Target, a DUF86 domain-containing protein from Actinomycetes: MSRTPQDHLHDALDHLEILARHMAAGDLDDQTVSDAVCLRLGAAIESVSKVPADVREPVLGDRWRAIWATRNRIAHLYVLVDRQIIEQTVDQDVPAFRDAIITMLESLD

Starting design, a 67-residue minibinder: DVERFRRLLRRLAQDEEFKRALNRALDEGVKRGEITDDEEGFVRFVERIVLTNPELRRLARRILAQQ

This is the structural model for those sequences.
Amino acid sequence: MSRTPQDHLHDALDHLEILARHMAAGDLDDQTVSDAVCLRLGAAIESVSKVPADVREPVLGDRWRAIWATRNRIAHLYVLVDRQIIEQTVDQDVPAFRDAIITMLESLD
Amino acid sequence: DVERFRRLLRRLAQDEEFKRALNRALDEGVKRGEITDDEEGFVRFVERIVLTNPELRRLARRILAQQ
């Protein structure tokens, strides 16, 4: 039994909700909080990567390259990730990413 | 060698100027280029950026000379 694109998109939203709770409860100057936020961000991006390209591409287009590169930094070269990058990503990019996930879910109705 | 570059990068990324410069160059490279779907491809992409960017090369030489 395979998981649906909707399942993956809901998983991504669940990860982003937990990310938001970590941001509300803590401070990115705390390494434990920063690591937890990064884990959830990477997991959300990974969940979206399992969505078929014909669902993802119309919504994200060329932005996917940068989003996926962020996941690759977290997953493979974590030494490059620091508080300032995470703070900027959460403030500037995550809201648009969340809105894109919602748009993809709506496209599947 | 991917693991050799990872070890080198851990040393270089301790320097905040290098880390910032590399992150800027990586962002720019991603805009111009390639999606890398796997770990080795991504690490090699970052290595190529470090080896071909004059600012990063100068910073790396400085850092390695201090250690």

The site comprised the target's helical residues R65, A66, W68, A69, N72, R73, H76, V79, L80 and I85, together with loop residues L77 and D82. The binder's first helix lay against H76, L77, V79 and L80. Its second ran from L80 past R73 to R65, the following loop met W68 and N72, and its third helix covered H76 and L77. Below, residues numbered up to 46 belong to the binder, and those from 62 onward to the target.

None of these binders was made or assayed; all structures and binding effects were computed. Each variant was compared with the parent sequence, meaning the best design up to that point.

## Variant 1: K19R

K19R pushed predicted binding downward. In the second helix, lysine had rested against the target's L80 and D82, whereas arginine reached only L80. Binder L9 also lost L80, although E39 gained a hydrogen bond to H76. Since the charge was conserved, the bulkier guanidinium group may have been the poorer fit.

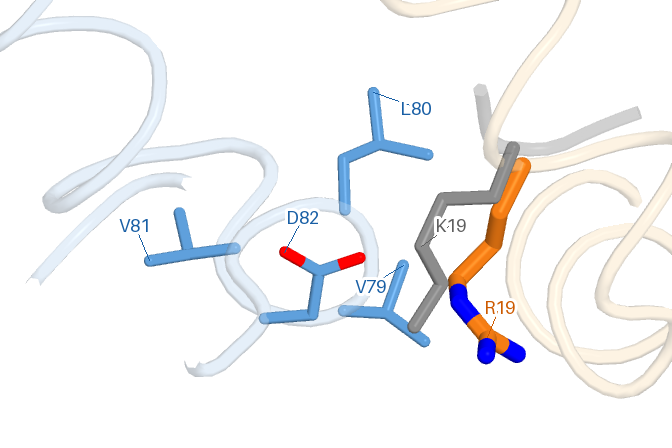
K19R beside target V79, L80 and D82, with the old side chain gray, the new one orange and target residues blue. The close-ups each come from a single predicted structure, whose polar contacts are dashed; the text follows the consensus of the predictions, so the two can differ.

## Variant 2: R6W

The computed outcome of R6W for engagement of the target was a loss. Arginine in the first helix had donated a hydrogen bond to the backbone of target H76, while tryptophan lay against L77. Binder R10 took over that bond, but L9 lost V79 and L80, suggesting that the large ring disturbed the neighbouring hydrophobic contacts.

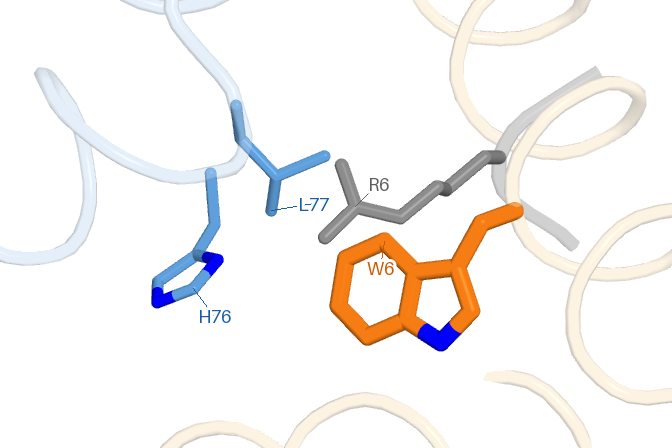
R6W with target H76 and L77.

## Variant 3: D27P and T36Y

The model suggested that D27P with T36Y left affinity far lower than before. D27 had formed a salt bridge with target R73, and the backbone of loop residue T36 had hydrogen-bonded to W68 and N72. The variant could not be placed reliably on the target. Proline removed the charge and could have distorted the second helix, while tyrosine could have crowded the loop.

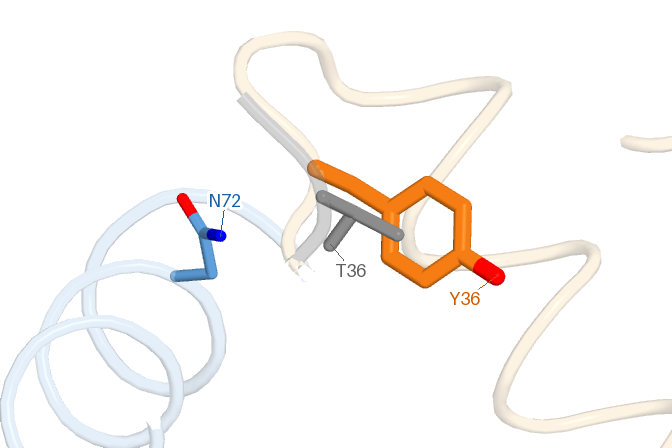
T36Y near target N72.

## Variant 4: E16P

E16P moved predicted binding essentially nowhere. Glutamate had sat near the like-charged target D82, and proline made no lasting contact. Relieving that apparent repulsion brought no evident benefit, so it was probably minor. Proline may have been tolerated because this position lay at the start of the second helix.

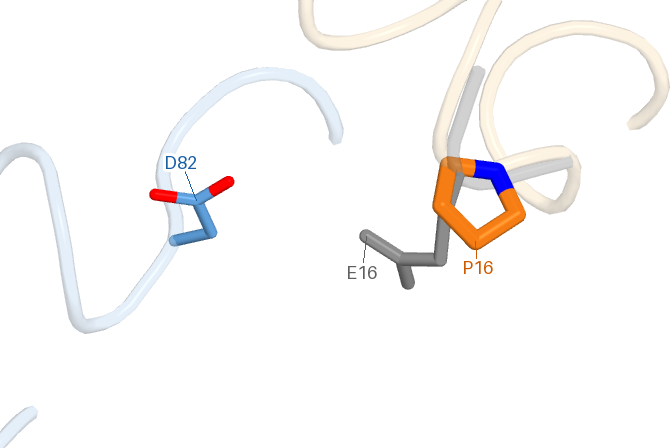
E16P near target D82.

## Variant 5: L9I and R11I

For engagement of the target, the predicted outcome of L9I with R11I was a loss. Leucine had nestled among the target's L77, V79 and L80, which isoleucine only grazed, and binder V43 lost L77. Position 11 had no persistent contact in either form. The β-branched isoleucine plausibly filled the hydrophobic patch less well, although R11I could also have contributed.

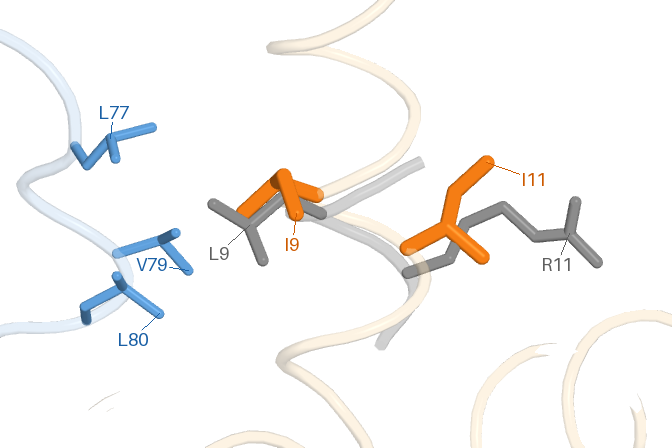
L9I and R11I with target L77, V79 and L80.

## Variant 6: R6K and I35T

According to the model, R6K with I35T left affinity higher than before, and this variant became the parent sequence. Lysine gave up arginine's hydrogen bond to the target H76 backbone and only brushed H76 and L77. In the loop, threonine retained isoleucine's contact with R65. Elsewhere, the binder's D37 backbone gained a hydrogen bond to N72, and F42 reached A69. A subtle reseating of the binder might explain the gain, but neither substitution could be credited alone.

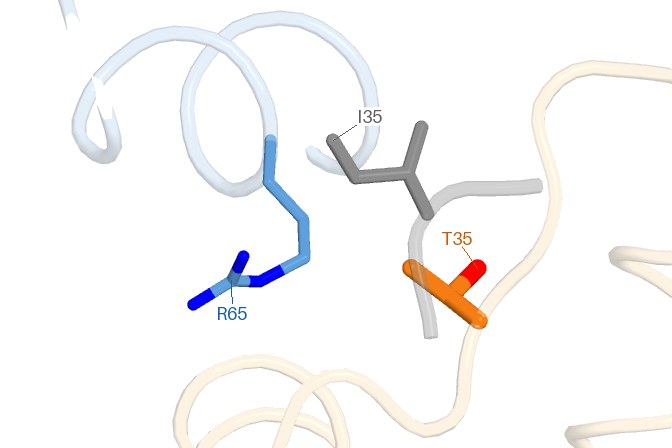
I35T beside target R65, with the old binder laid onto the new pose.

## Variant 7: L26I

L26I shifted computed binding in neither direction. Both side chains, in the second helix, made only glancing contact with target R73 and L80, so their shapes probably mattered little. The bond from binder D37 to N72 disappeared without evident cost.

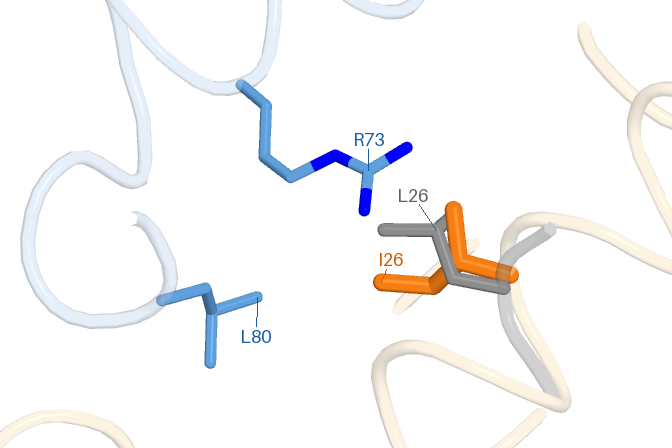
L26I with target R73 and L80.

## Variant 8: R10E and E16P

The modelled outcome of R10E with E16P was no appreciable change in engagement. Glutamate lay against target V79 as arginine had, and proline again removed the like charge near D82. Binder K19 gained a hydrogen bond to the V79 backbone, while D37 lost its bond to N72. The contact at position 10 appeared indifferent to charge.

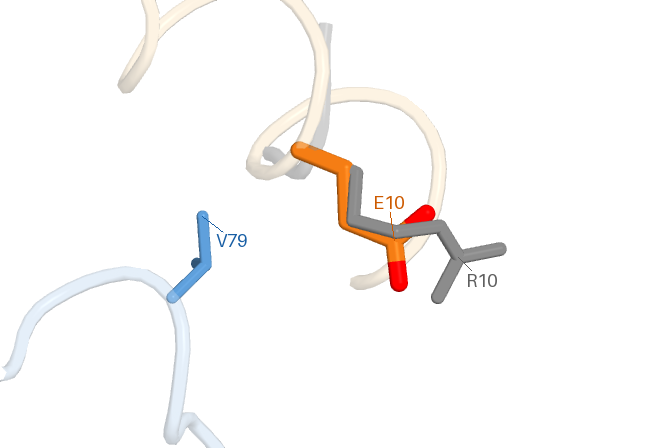
R10E beside target V79.

## Variant 9: N23W and L26D

The model indicated that N23W with L26D left affinity far below that of the parent sequence. N23 had hydrogen-bonded to target R73 and the L80 backbone while touching I85, and L26 had skimmed R73 and L80. No trustworthy binding mode emerged. Tryptophan could hardly have reproduced the small amide's bonding, and aspartate put a charge in a hydrophobic residue's place; either might have been responsible.

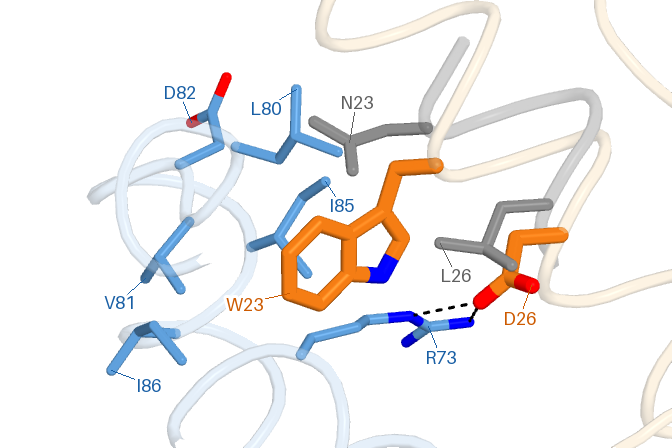
N23W and L26D with target R73, L80, D82 and I85.

## Variant 10: R10E

R10E alone left predicted binding essentially unmoved. Arginine's contact with target V79 became marginal with glutamate, and nothing else changed, consistent with a peripheral role for this first-helix position.

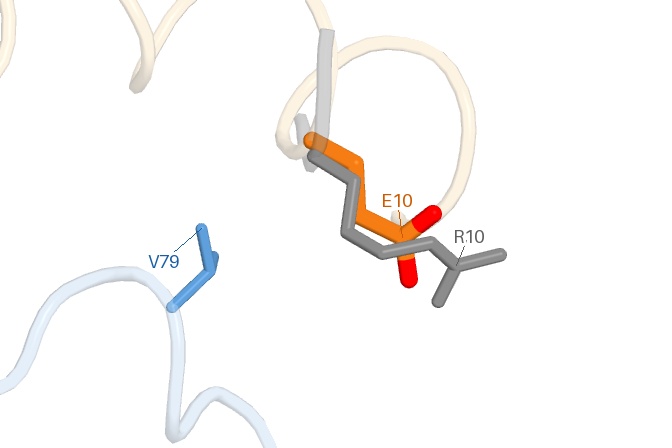
R10E with target V79.

## Variant 11: V30I

The expected outcome of V30I for engagement was no real change. Valine, late in the second helix, had touched target R65, A66 and A69; isoleucine kept the alanines but lost R65. Their short side chains apparently left room for an extra methylene without rewarding it.

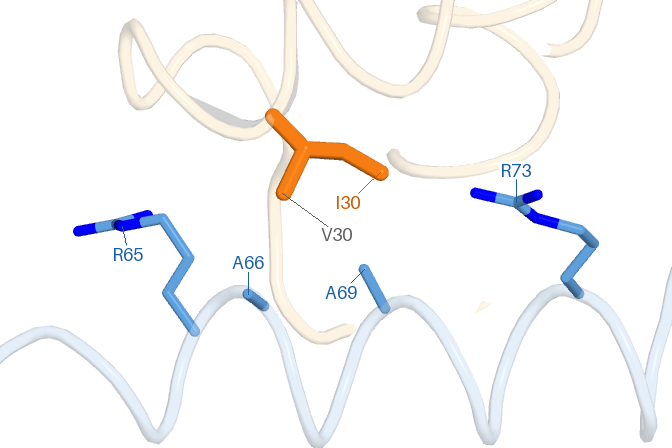
V30I with target R65, A66 and A69.

## Variant 12: R10E and D15S

The model placed affinity after R10E and D15S about where it had been. Glutamate again loosened the contact with target V79, and loop position 15 stayed clear of the target as either aspartate or serine. The bond from binder D37 to N72 was once more lost without apparent penalty.

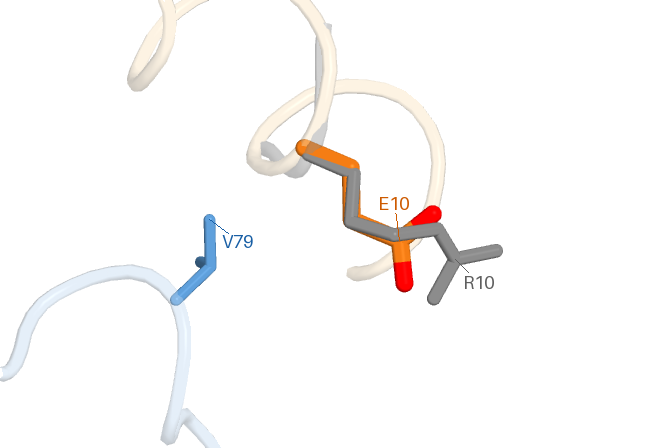
R10E near target V79.

## Variant 13: E39Q

E39Q drove predicted binding downward. In the third helix, glutamine lay against target H76 just as glutamate had, while binder R10 lost V79 and D37 its bond to N72. Similar changes had been tolerated earlier, so the missing negative charge was a likelier cause, given the arginine-rich target surface nearby.

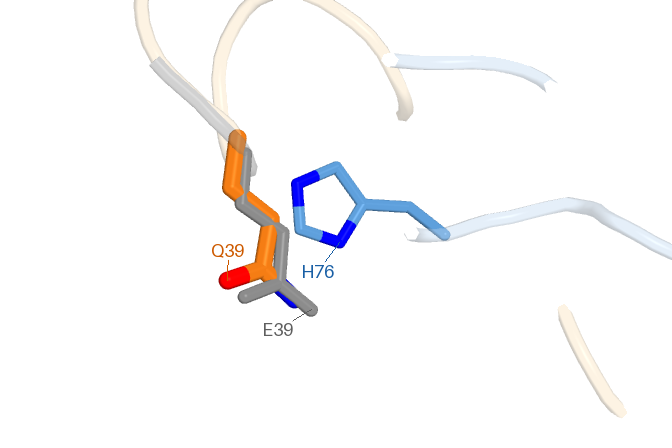
E39Q beside target H76.

## Variant 14: V30Y and K31F

The computed outcome of V30Y with K31F was a large loss of engagement. Tyrosine kept target R65 and A69 but lost A66, while phenylalanine exchanged lysine's faint contact with R65 for faint contacts with D62 and A66. Binder L9 lost V79, and D37 lost its backbone bonds to W68 and N72. Despite new contacts from K19 and F42, the adjacent aromatic rings may have been too bulky for the helices to sit closely.

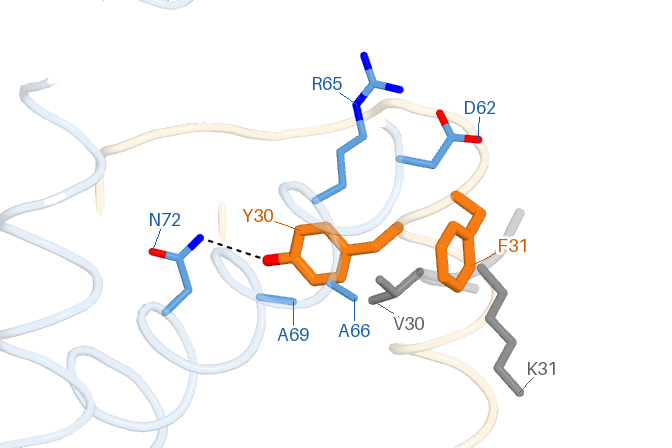
V30Y and K31F with target D62, R65, A66 and A69.

## Variant 15: K19E and E39D

The model suggested that K19E with E39D left affinity far lower. Lysine's contact with target L80 gave way to a negative charge near D82. Aspartate at 39 stayed against H76, adding a hydrogen bond to it and a salt bridge to R71, but binder T35 lost R65 and D37 no longer rested against W68. Repulsion at position 19 was a plausible cause, though the shorter acid might also have pulled the loop out of place.

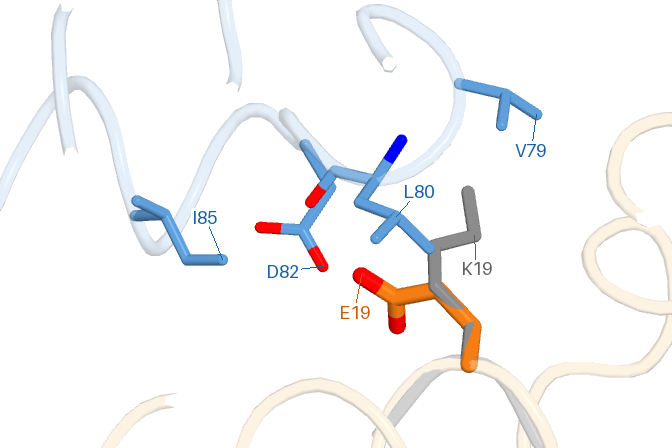
K19E with target V79, L80, D82 and I85.

## Variant 16: K6R and D38E

K6R with D38E pushed modelled binding downward. Arginine restored the hydrogen bond to the target H76 backbone, while glutamate lost the slight contact that loop residue D38 had made with N72. Binder D37 lost its packing against W68 and its bond to N72, and R10 lost V79. The restored bond was thus no guarantee of improvement, although the substitutions' effects could not be separated.

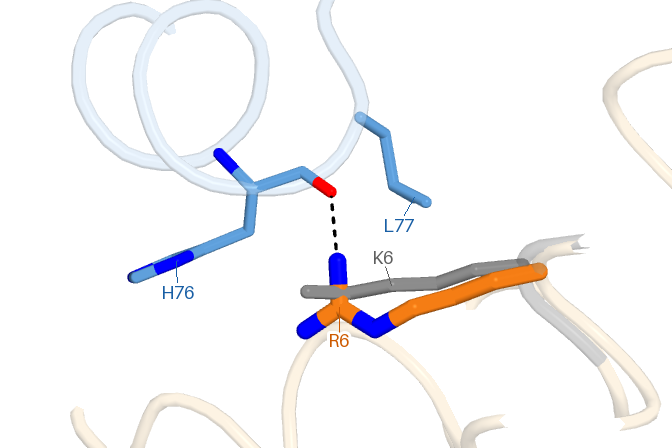
K6R with target H76 and L77.

## Variant 17: T36A

The predicted outcome of T36A for engagement was a large improvement, and it was carried into the parent sequence. Threonine had only skirted target N72, whereas the alanine backbone hydrogen-bonded to it. Removing the β-branch may have let the loop settle into a better conformation. The bond alone hardly explained the size of the gain, since T36 had also bonded to N72 in the starting design.

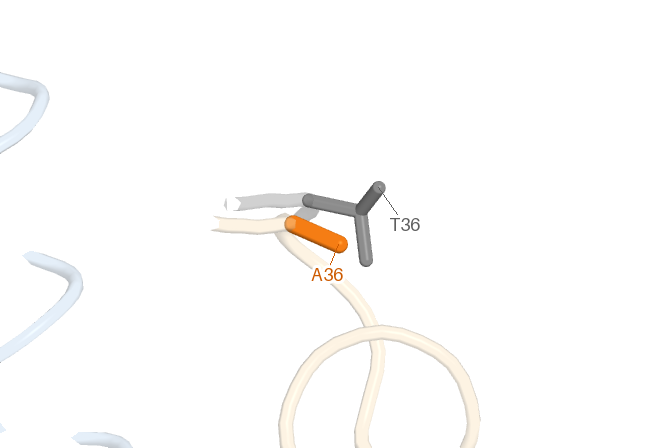
T36A, with no target residue close enough to be drawn.

## Variant 18: A13G and K19L

The model suggested that A13G with K19L left affinity lower than before. Alanine in the first helix had rested against target V79, which glycine scarcely reached. Leucine kept lysine's contact with L80 and also touched D82, but offered that acid no complementary charge. The lost methyl group, glycine's weak helix propensity or the missing charge could each have contributed.

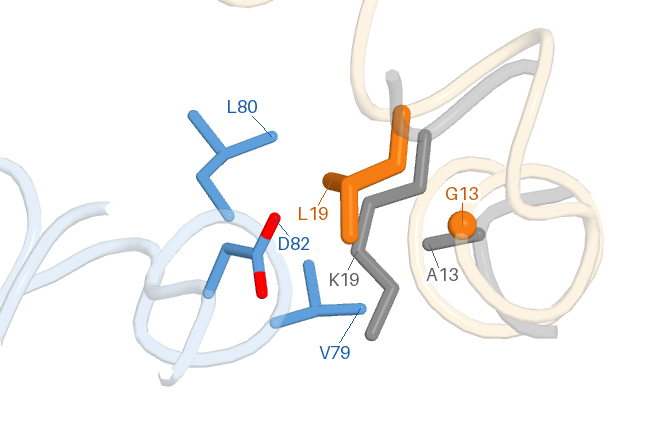
K19L and A13G with target V79, L80 and D82.

## The resulting design and the site's preferences

The best design, from variant 17, carried R6K, I35T and T36A: DVERFKRLLRRLAQDEEFKRALNRALDEGVKRGETADDEEGFVRFVERIVLTNPELRRLARRILAQQ

Its predicted binding was far better than that of the starting design, and its interface was modelled with confidence.

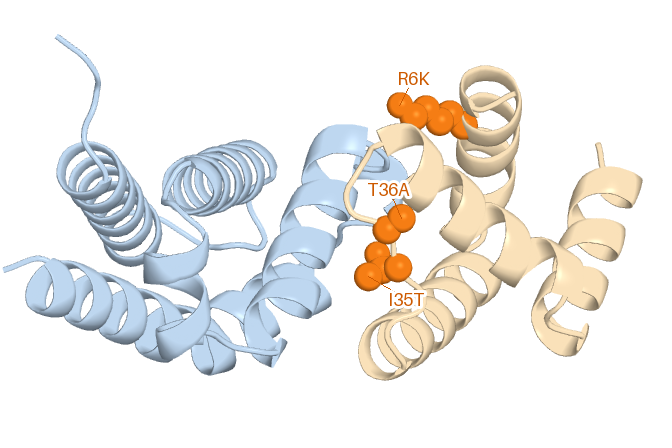
The whole final complex, with the target pale blue, the binder pale orange and side chains differing from the start as orange spheres.

The predictions favoured hydrophobic cover for the target's L77, V79 and L80, supplied by binder L9, A13, L22, F42, V43 and V46, although the last four were never varied. They also favoured keeping the polar partners of target R73: a small amide at 23 and an acid at 27, each replaced only in paired substitutions. Lysine fared best at 19, near L80 and D82, and glutamate at 39, against H76. Position 30 accepted valine or isoleucine opposite A66 and A69.

The clearest predicted gain came from alanine at 36, in a loop whose backbone bonded to target W68 and N72. Lysine at 6 and threonine at 35 were favoured as a pair. Positions 10, 15 and 16 tolerated the changes tried, as did 26 for isoleucine.

The predictions argued against tryptophan at 6, arginine at 19 and glutamine at 39. Less directly, they disfavoured aromatic bulk at 23, 30, 31 and 36, acids at 19 and 26, proline at 27, and looser packing at 9 and 13. Overall, they favoured compact side chains and a closely seated loop over added bulk.